# Fitting a minibinder to an SCP2 domain

The site on this SCP2 domain-containing protein from Halotalea alkalilenta poses a problem of mixed chemistry. Leucines and isoleucines lie among acidic side chains, so a binder must cover greasy surface without stranding carboxylates away from water.

Target sequence: MIERARRLIEQEEKLDRRELEAARQWVLAVHRLYARLGSWLDEINASRLAHSTAAAELTVELSSEEQAVPIEQFRVHAGSLTVTLDPTLFVGEQRVIRAGTEEQALLLVRTAAGAWEIASLKASGRLSSRRDPLDQESFYASLITLLGL

Starting binder, 93 residues: MSKLERIKKMIEFIEKFGEEYKYEEDQEYIFDKIEEKMKEYLEDKMLKKFLRRRRKEWRKAKTEEEKEKAVEDLFENMLIYLYGLLEKEEEEN

The predicted pose of the binder on its target:
Amino acid sequence: MIERARRLIEQEEKLDRRELEAARQWVLAVHRLYARLGSWLDEINASRLAHSTAAAELTVELSSEEQAVPIEQFRVHAGSLTVTLDPTLFVGEQRVIRAGTEEQALLLVRTAAGAWEIASLKASGRLSSRRDPLDQESFYASLITLLGL
Amino acid sequence: MSKLERIKKMIEFIEKFGEEYKYEEDQEYIFDKIEEKMKEYLEDKMLKKFLRRRRKEWRKAKTEEEKEKAVEDLFENMLIYLYGLLEKEEEEN
């Protein structure tokens, strides 16, 4: 009884550590993406499309508490218009980045291989099955659409 | 009540409810009821961890079989842990 109870405690602690590590890996992946997005913007139209970051927090559900993990939002500015990339959301069990404005958005999803893809949210609340690779061209096209240009 | 008595009351509840919950139409109620009794009898960090994790698994389950497994695992985890607590507390007295 005591030994079985001890093994259960150890299992729960291990699962909590794995969830925290997954969140840390998401932060690293997201911030690496932001560096790439900034570089793409600098190559194309740095003077017309400014970019910045803002502080945010991931909420990580552990078995007995919620923990906040620091993360950044990425923002693209075109005059008074701003597209915000918000990495703090889930669709189902999958962490996503919401790229958008108050009016419209798209989703960035990370594949098991570590690549980024563009998806949308269906009326059902599920991710679209249709995916486009995220690259410099598709990112810029997406920004033009989101900004209503 | 003494800690020993609280542990025993919690075990009694979990054993009885573990036989009865199968007649509940709303399975979310199972988790709510256990949480209520934990607050009444025995607040314990590990019991809270088991409850939260199994509720999360239950909510994310895609099949009724997976939902039932989450509930079965909850009752099993809680009883194993509670009997461990009981044994430890009895050794101290």
């Amino acid at each position: 009884m005591i030994e079985r109870a001890r093994r259960l405690i150890e299992q729960e602690e291990k699962l909590d550590r794995r969830e925290l590590e997954a969140a840390r890996q998401w932060v690293l992946a997201v911030h690496r993406l932001y560096a790439r997005l900034g570089s793409w913007l600098d190559e194309i139209n740095a003077s017309r499309l400014a970019h910045s970051t803002a502080a945010a927090e991931l909420t990580v559900e552990l078995s007995s508490e919620e923990q906040a993990v620091p993360i950044e939002q990425f923002r693209v500015h075109a005059g008074s218009l701003t597209v915000t990339l918000d990495p703090t959301l889930f669709v189902g069990e999958q962490r996503v980045i919401r790229a958008g404005t108050e009016e419209q958005a798209l989703l960035l999803v990370r594949t098991a291989a570590g690549a980024w893809e563009i998806a949308s949210l269906k009326a059902s609340g599920r991710l679209s099955s249709r995916r486009d690779p995220l690259d410099q061209e598709s990112f810029y096209a997406s920004l033009i659409t989101l900004l209503g240009l | 009540m003494s800690k020993l008595e609280r542990i025993k009351k919690m075990i009694e509840f979990i054993e009885k409810f573990g036989e009865e919950y199968k007649y509940e139409e709303d399975q979310e109620y199972i988790f709510d009821k256990i949480e209520e009794k934990m607050k009444e009898y025995l607040e314990d960090k590990m019991l809270k961890k088991f409850l939260r994790r199994r509720r999360k698994e239950w909510r994310k389950a895609k099949t009724e079989e997976e939902k039932e497994k989450a509930v079965e695992d909850l009752f099993e985890n809680m009883l194993i842990y509670l009997y461990g607590l009981l044994e430890k507390e009895e050794e101290e007295n």

All structures and binding effects here are computed; none are measured. Each round makes one or more swaps in the binder and compares the variant with the running best, initially the starting design, which has no reliable pose.

## Round 1: p.Met46Phe

Met46 sits in the binder's third helix, with no defined contacts yet. In silico, p.Met46Phe should raise affinity greatly, and it becomes the running best. Phe46 packs against target Leu8, Ile9, Glu12 and Ser63, and makes a backbone-to-backbone hydrogen bond with Ser63. The rigid ring probably anchors the helix on this nonpolar patch better than flexible methionine can.

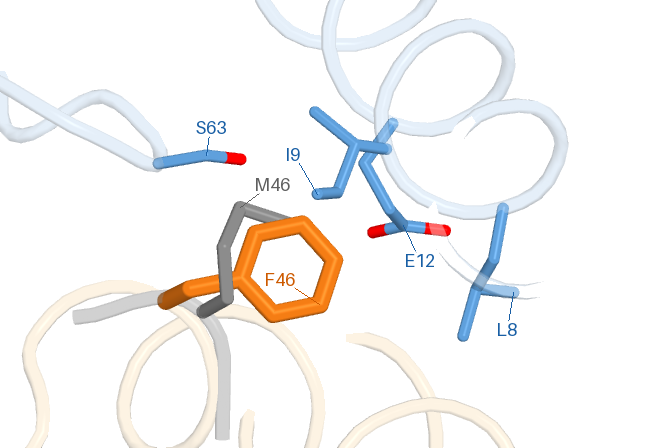
p.Met46Phe, old binder overlaid on the new pose, with the old side chain gray, the new orange, and target Leu8, Ile9, Glu12 and Ser63 blue. Dashes in these pictures mark polar contacts in a single prediction; some don't hold up in repeat predictions, and the text doesn't count them.

## Round 2: p.Arg52Ile/p.Arg53Asn/p.Arg54Tyr

Further along helix 3, Arg52 grazes target Glu61 and Arg54 pairs with Glu12. Arg53 forms salt bridges with target Glu12, Asp16 and Glu19, touches Leu15, and hydrogen-bonds to Ser63 and the Glu12 backbone. With these swaps, the binder is expected to bind much less tightly. No dependable pose remains, plausibly because three positive charges vanish beside an acidic surface.

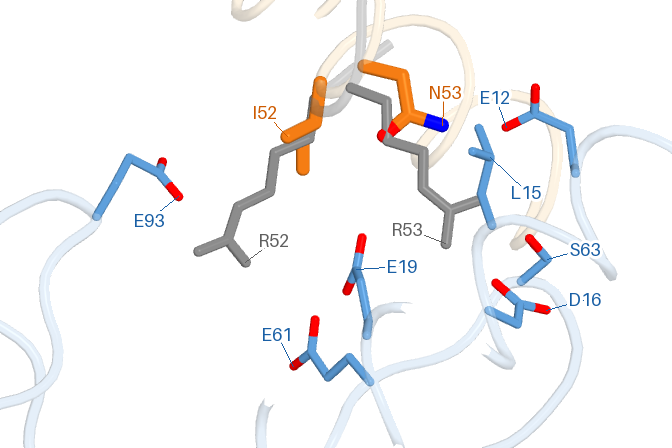
Overlay of p.Arg52Ile/p.Arg53Asn near target Glu12, Asp16, Glu19 and Glu61.

## Round 3: p.Lys49Glu

Lys49, in helix 3, forms a salt bridge with target Glu19, hydrogen-bonds to the Glu61 backbone and lies against Leu62 and Ser63. Predicted affinity after the swap is sharply reduced. The pose becomes uncertain, likely because attraction to Glu19 turns into repulsion.

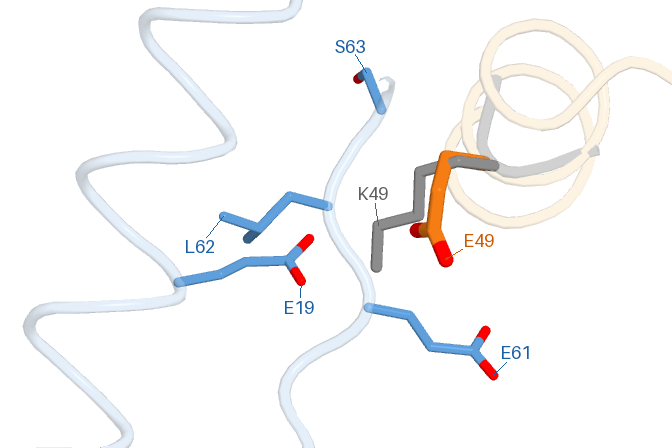
Overlay of p.Lys49Glu beside target Glu19, Glu61, Leu62 and Ser63.

## Round 4: p.Gly18Ser/p.Lys56Gln

Neither Gly18 in helix 1 nor Lys56 in helix 3 touches the target consistently. This variant is predicted to bind better, and both swaps carry forward. Gln56 packs against and hydrogen-bonds to target Glu93, while Ser18 makes no steady contact. The amide may supply the gain, but serine could also help by steadying its helix.

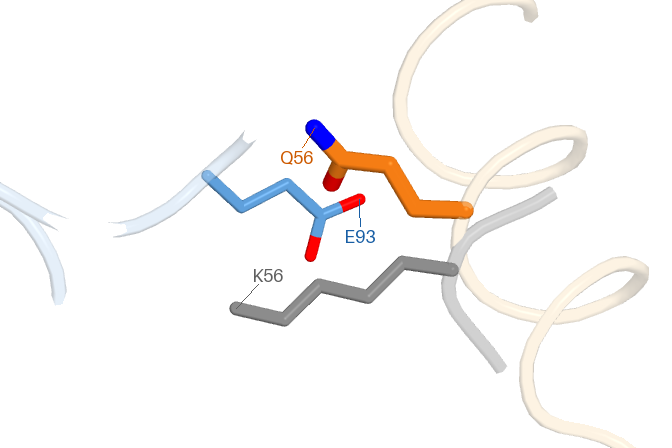
p.Lys56Gln beside target Glu93.

## Round 5: p.Phe46His

Phe46 rests on target Leu8, Ile9, Glu12 and Ser63. Once histidine replaces it, the modelled interaction is badly undermined, leaving no trustworthy pose. Imidazole is aromatic but smaller and polar, presumably a poor cover for leucine and isoleucine.

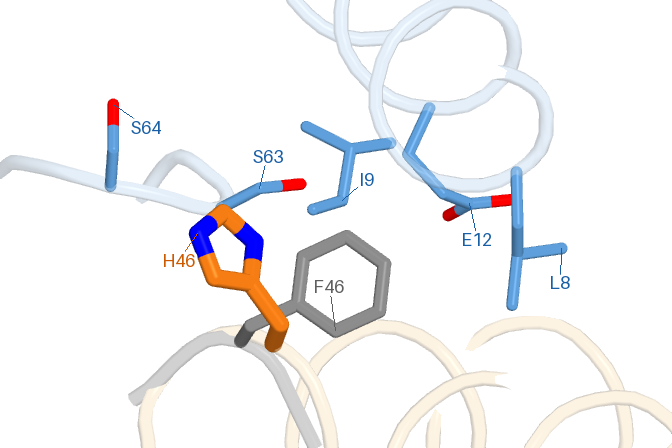
Overlay of p.Phe46His near target Leu8, Ile9, Glu12 and Ser63.

## Round 6: p.Phe50Leu

One turn along, Phe50 packs on target Leu8 and Glu12. The model says leucine weakens the interface severely. Leu50 touches the same residues, but binder Phe46 loses Ser63 and Lys49 loses its bridge to Glu19. New packing of binder Lys60 on Glu93 and Ile80 on Leu8 does not compensate. The smaller side chain may let the helix shift.

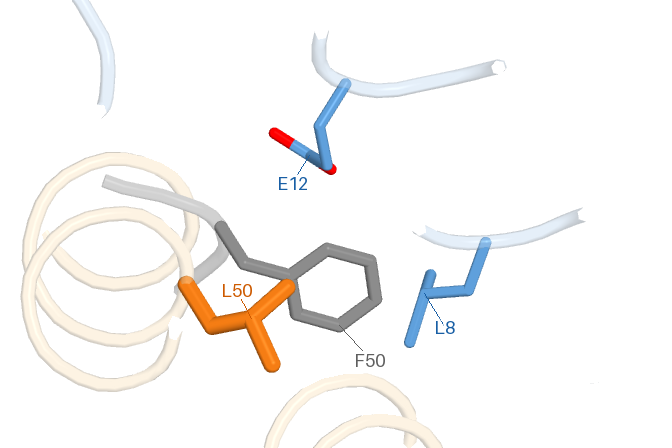
p.Phe50Leu against target Leu8 and Glu12.

## Round 7: p.Lys45Arg/p.Arg53Gln/p.Glu87Arg

Lys45, in helix 3, brushes target Ser63 and Ser64; Arg53 engages the acidic cluster; Glu87, in helix 4, packs on target Ile2. In silico, this trio should lower affinity greatly, and no clear pose emerges. Neutral glutamine cannot reproduce Arg53's salt bridges, making it the likeliest cause, though it is not isolated.

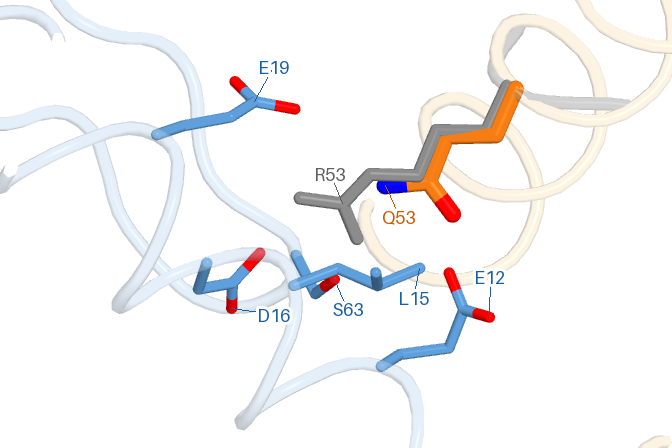
Overlay of p.Arg53Gln near target Glu12, Asp16 and Glu19.

## Round 8: p.Phe46Ile/p.Ile80Leu

Phe46 covers target Leu8 and Ile9, while Ile80, in helix 4, packs on Arg4 and Ala5. With both swaps, binding is expected to be far weaker, and the placement is unreliable. Both residues stay nonpolar, so shape seems to matter: branched isoleucine lacks the ring's flat face, though Leu80 may share the blame.

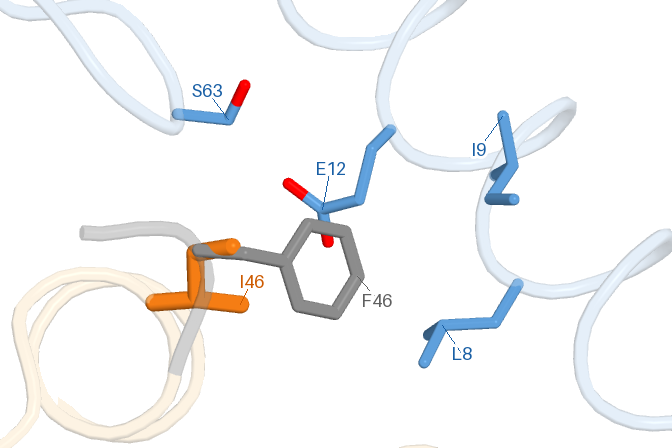
p.Phe46Ile near target Leu8, Ile9, Glu12 and Ser63.

## Round 9: p.Lys49His

Lys49 links target Glu19 to the Glu61–Ser63 stretch. Predicted affinity after this swap is reduced. His49 keeps the packing and the Glu61 backbone bond but loses the Glu19 salt bridge, probably because it is shorter and mostly neutral. Binder Arg52 gains a bond to that backbone, while Arg53, Glu76 and Ile80 lose contacts with target Ser63, Arg4 and Ala5, respectively.

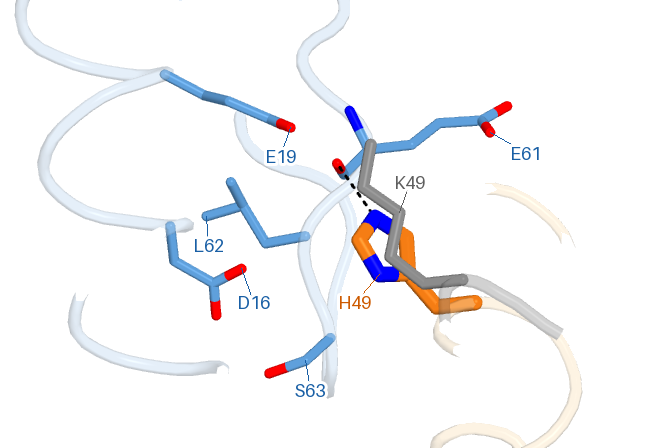
p.Lys49His beside target Glu19, Glu61, Leu62 and Ser63.

## Round 10: p.Lys45Thr/p.Phe46Ala

Lys45 skims target Ser63 and Ser64, and Phe46 sits on the nonpolar patch. This variant is predicted to bind far worse and has no settled pose. Alanine removes the whole ring, which could suffice as an explanation, although threonine's effect cannot be separated.

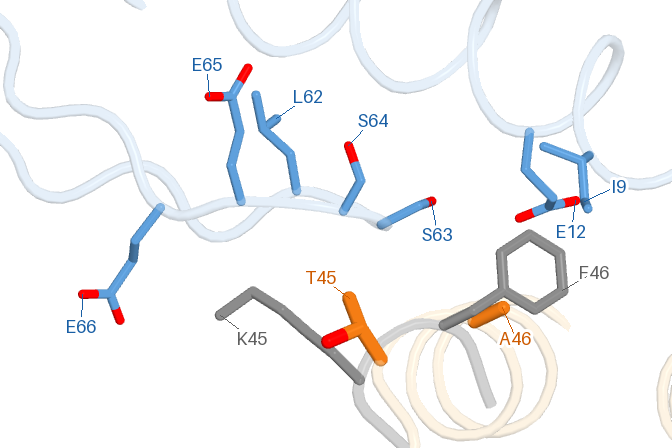
Overlay of p.Lys45Thr/p.Phe46Ala near target Ile9, Glu12, Ser63 and Ser64.

## Round 11: p.Arg53Asn/p.Gln56Arg/p.Glu87Val

Arg53 bridges three target carboxylates, Gln56 bonds to target Glu93, and Glu87 touches target Ile2. Once these swaps are made, the modelled interaction is greatly weakened. Asn53 manages only a hydrogen bond to Glu12. Arg56 pairs with Glu19 and Glu93, Val87 still touches Ile2, and binder Lys49 gains a bridge to Asp16 but loses its Glu61 backbone bond. Charge nearby apparently cannot replace Arg53's network.

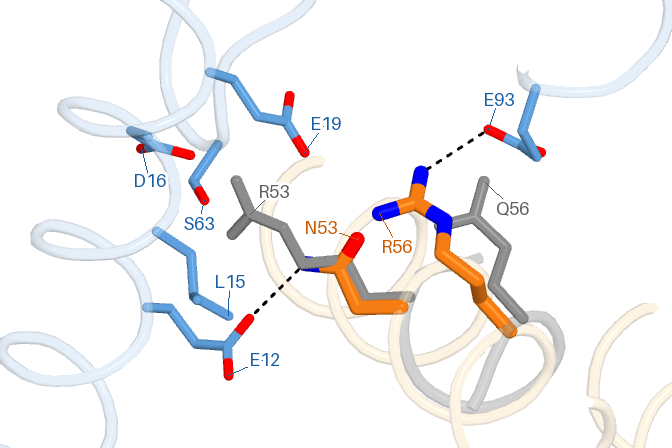
p.Arg53Asn/p.Gln56Arg near target Glu12, Asp16, Glu19 and Glu93.

## Round 12: p.Phe46Arg/p.Arg54Tyr

Phe46 packs on target Leu8 and Ile9, and Arg54 pairs with target Glu12. The model says these swaps weaken the interface drastically, with no convincing pose. Putting charge on the greasy patch and removing a salt bridge could each be costly.

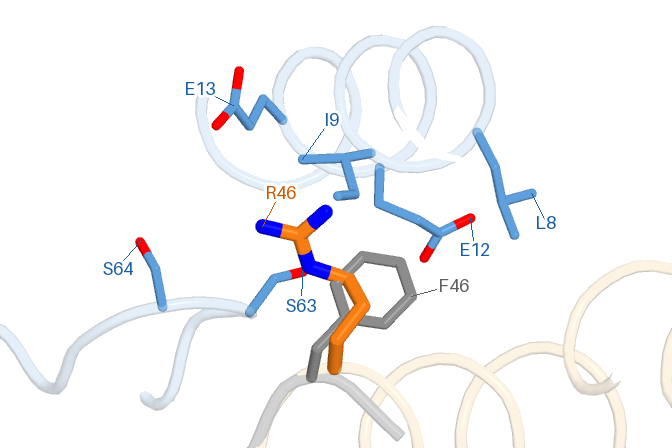
Overlay of p.Phe46Arg near target Leu8, Ile9, Glu12 and Ser63.

## Round 13: p.Tyr29Glu/p.Lys45Arg/p.Gly84Ala

Tyr29, in helix 2, has no steady target contact. Lys45 brushes target Ser63 and Ser64, and Gly84, in helix 4, grazes target Met1, Ile2 and Ala5. In silico, these swaps should raise affinity, and all three carry forward.

Arg45 forms a salt bridge with target Glu61 and packs along Ser63, Ser64, Glu65 and Glu66. Glu29 makes no steady contact, and Ala84 only skims Ile2 and Ala5. Binder Arg52 loses a bridge to Glu61, Arg53 its bond to Ser63, and Tyr81 its packing on Ile9. Arginine's reach plausibly helps, suggesting that round 7 suffered from its other swaps, but alanine may also stabilize helix 4.

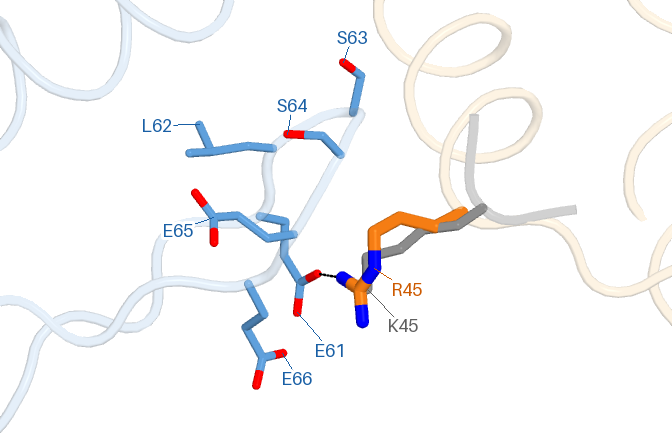
p.Lys45Arg along target Glu61 through Glu66.

## Round 14: p.Lys49Trp/p.Glu76Met/p.Glu87Gln

Lys49 pairs with target Glu19; in helix 4, Glu76 pairs with target Arg4 and Glu87 touches Ile2. With these swaps, the binder is expected to bind much less tightly, and its pose is unresolved. Two salt bridges become impossible, and tryptophan may crowd the target loop.

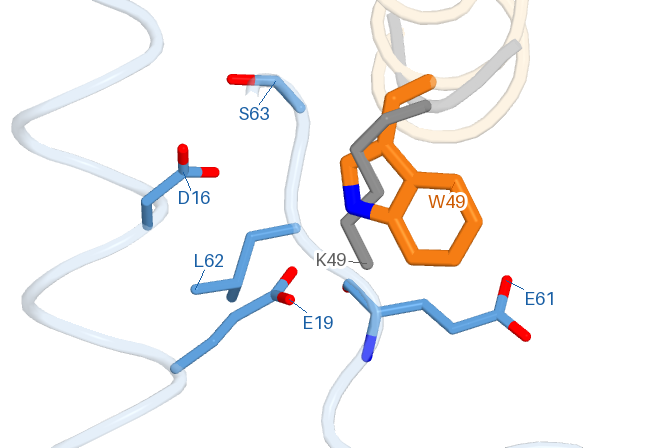
p.Lys49Trp near target Glu19, Glu61, Leu62 and Ser63.

## Round 15: p.Lys49Leu/p.Arg52Glu/p.Gln56Val

Lys49 holds target Glu19 and the Glu61 backbone, Arg52 grazes target Glu93, and Gln56 hydrogen-bonds to it. Predicted affinity after these swaps is greatly reduced, with no firm pose. Two hydrogen-bond donors become hydrocarbons and an acid arrives among acids; any of these could hurt.

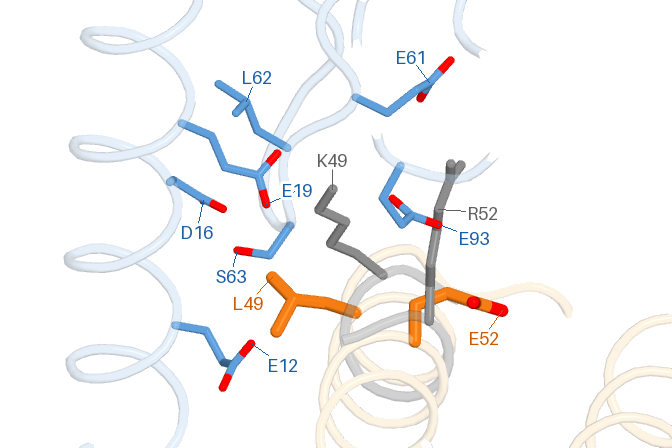
Overlay of p.Lys49Leu/p.Arg52Glu near target Glu19, Glu61 and Glu93.

## What this target wants

The best design comes from round 13 and carries p.Gly18Ser/p.Tyr29Glu/p.Lys45Arg/p.Met46Phe/p.Lys56Gln/p.Gly84Ala. It is predicted to bind far better than the start, with a confidently modelled interface.

Final binder: MSKLERIKKMIEFIEKFSEEYKYEEDQEEIFDKIEEKMKEYLEDRFLKKFLRRRRQEWRKAKTEEEKEKAVEDLFENMLIYLYALLEKEEEEN

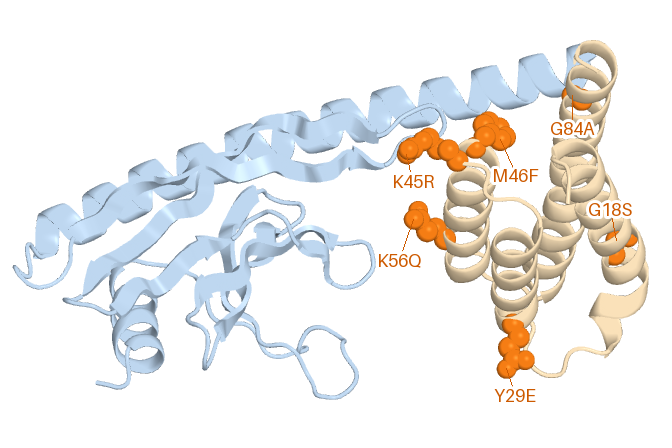
The final complex, target pale blue and binder pale orange, with side chains that differ from the start as orange spheres.

The predictions favor an aromatic core on binder helix 3: Phe46 and Phe50 over target Leu8, with Phe46 also reaching Ile9 and Ser63. Around it they favor long, positive side chains: Lys49 for target Glu19, Arg53 for Glu12, Asp16 and Glu19, and probably Arg54 for Glu12 and Arg45 for Glu61. Binder Gln56 offers an amide to target Glu93.

Helix 4 adds support whose individual contributions remain untested. Binder Glu76 pairs with target Arg4, while binder Asn77, Ile80, Tyr83 and Glu87 pack along the target's first helix.

The predictions argue against smaller, aliphatic or polar replacements for binder Phe46, leucine at 50, and loss of positive charge at 49 or 53, especially an acid at 49.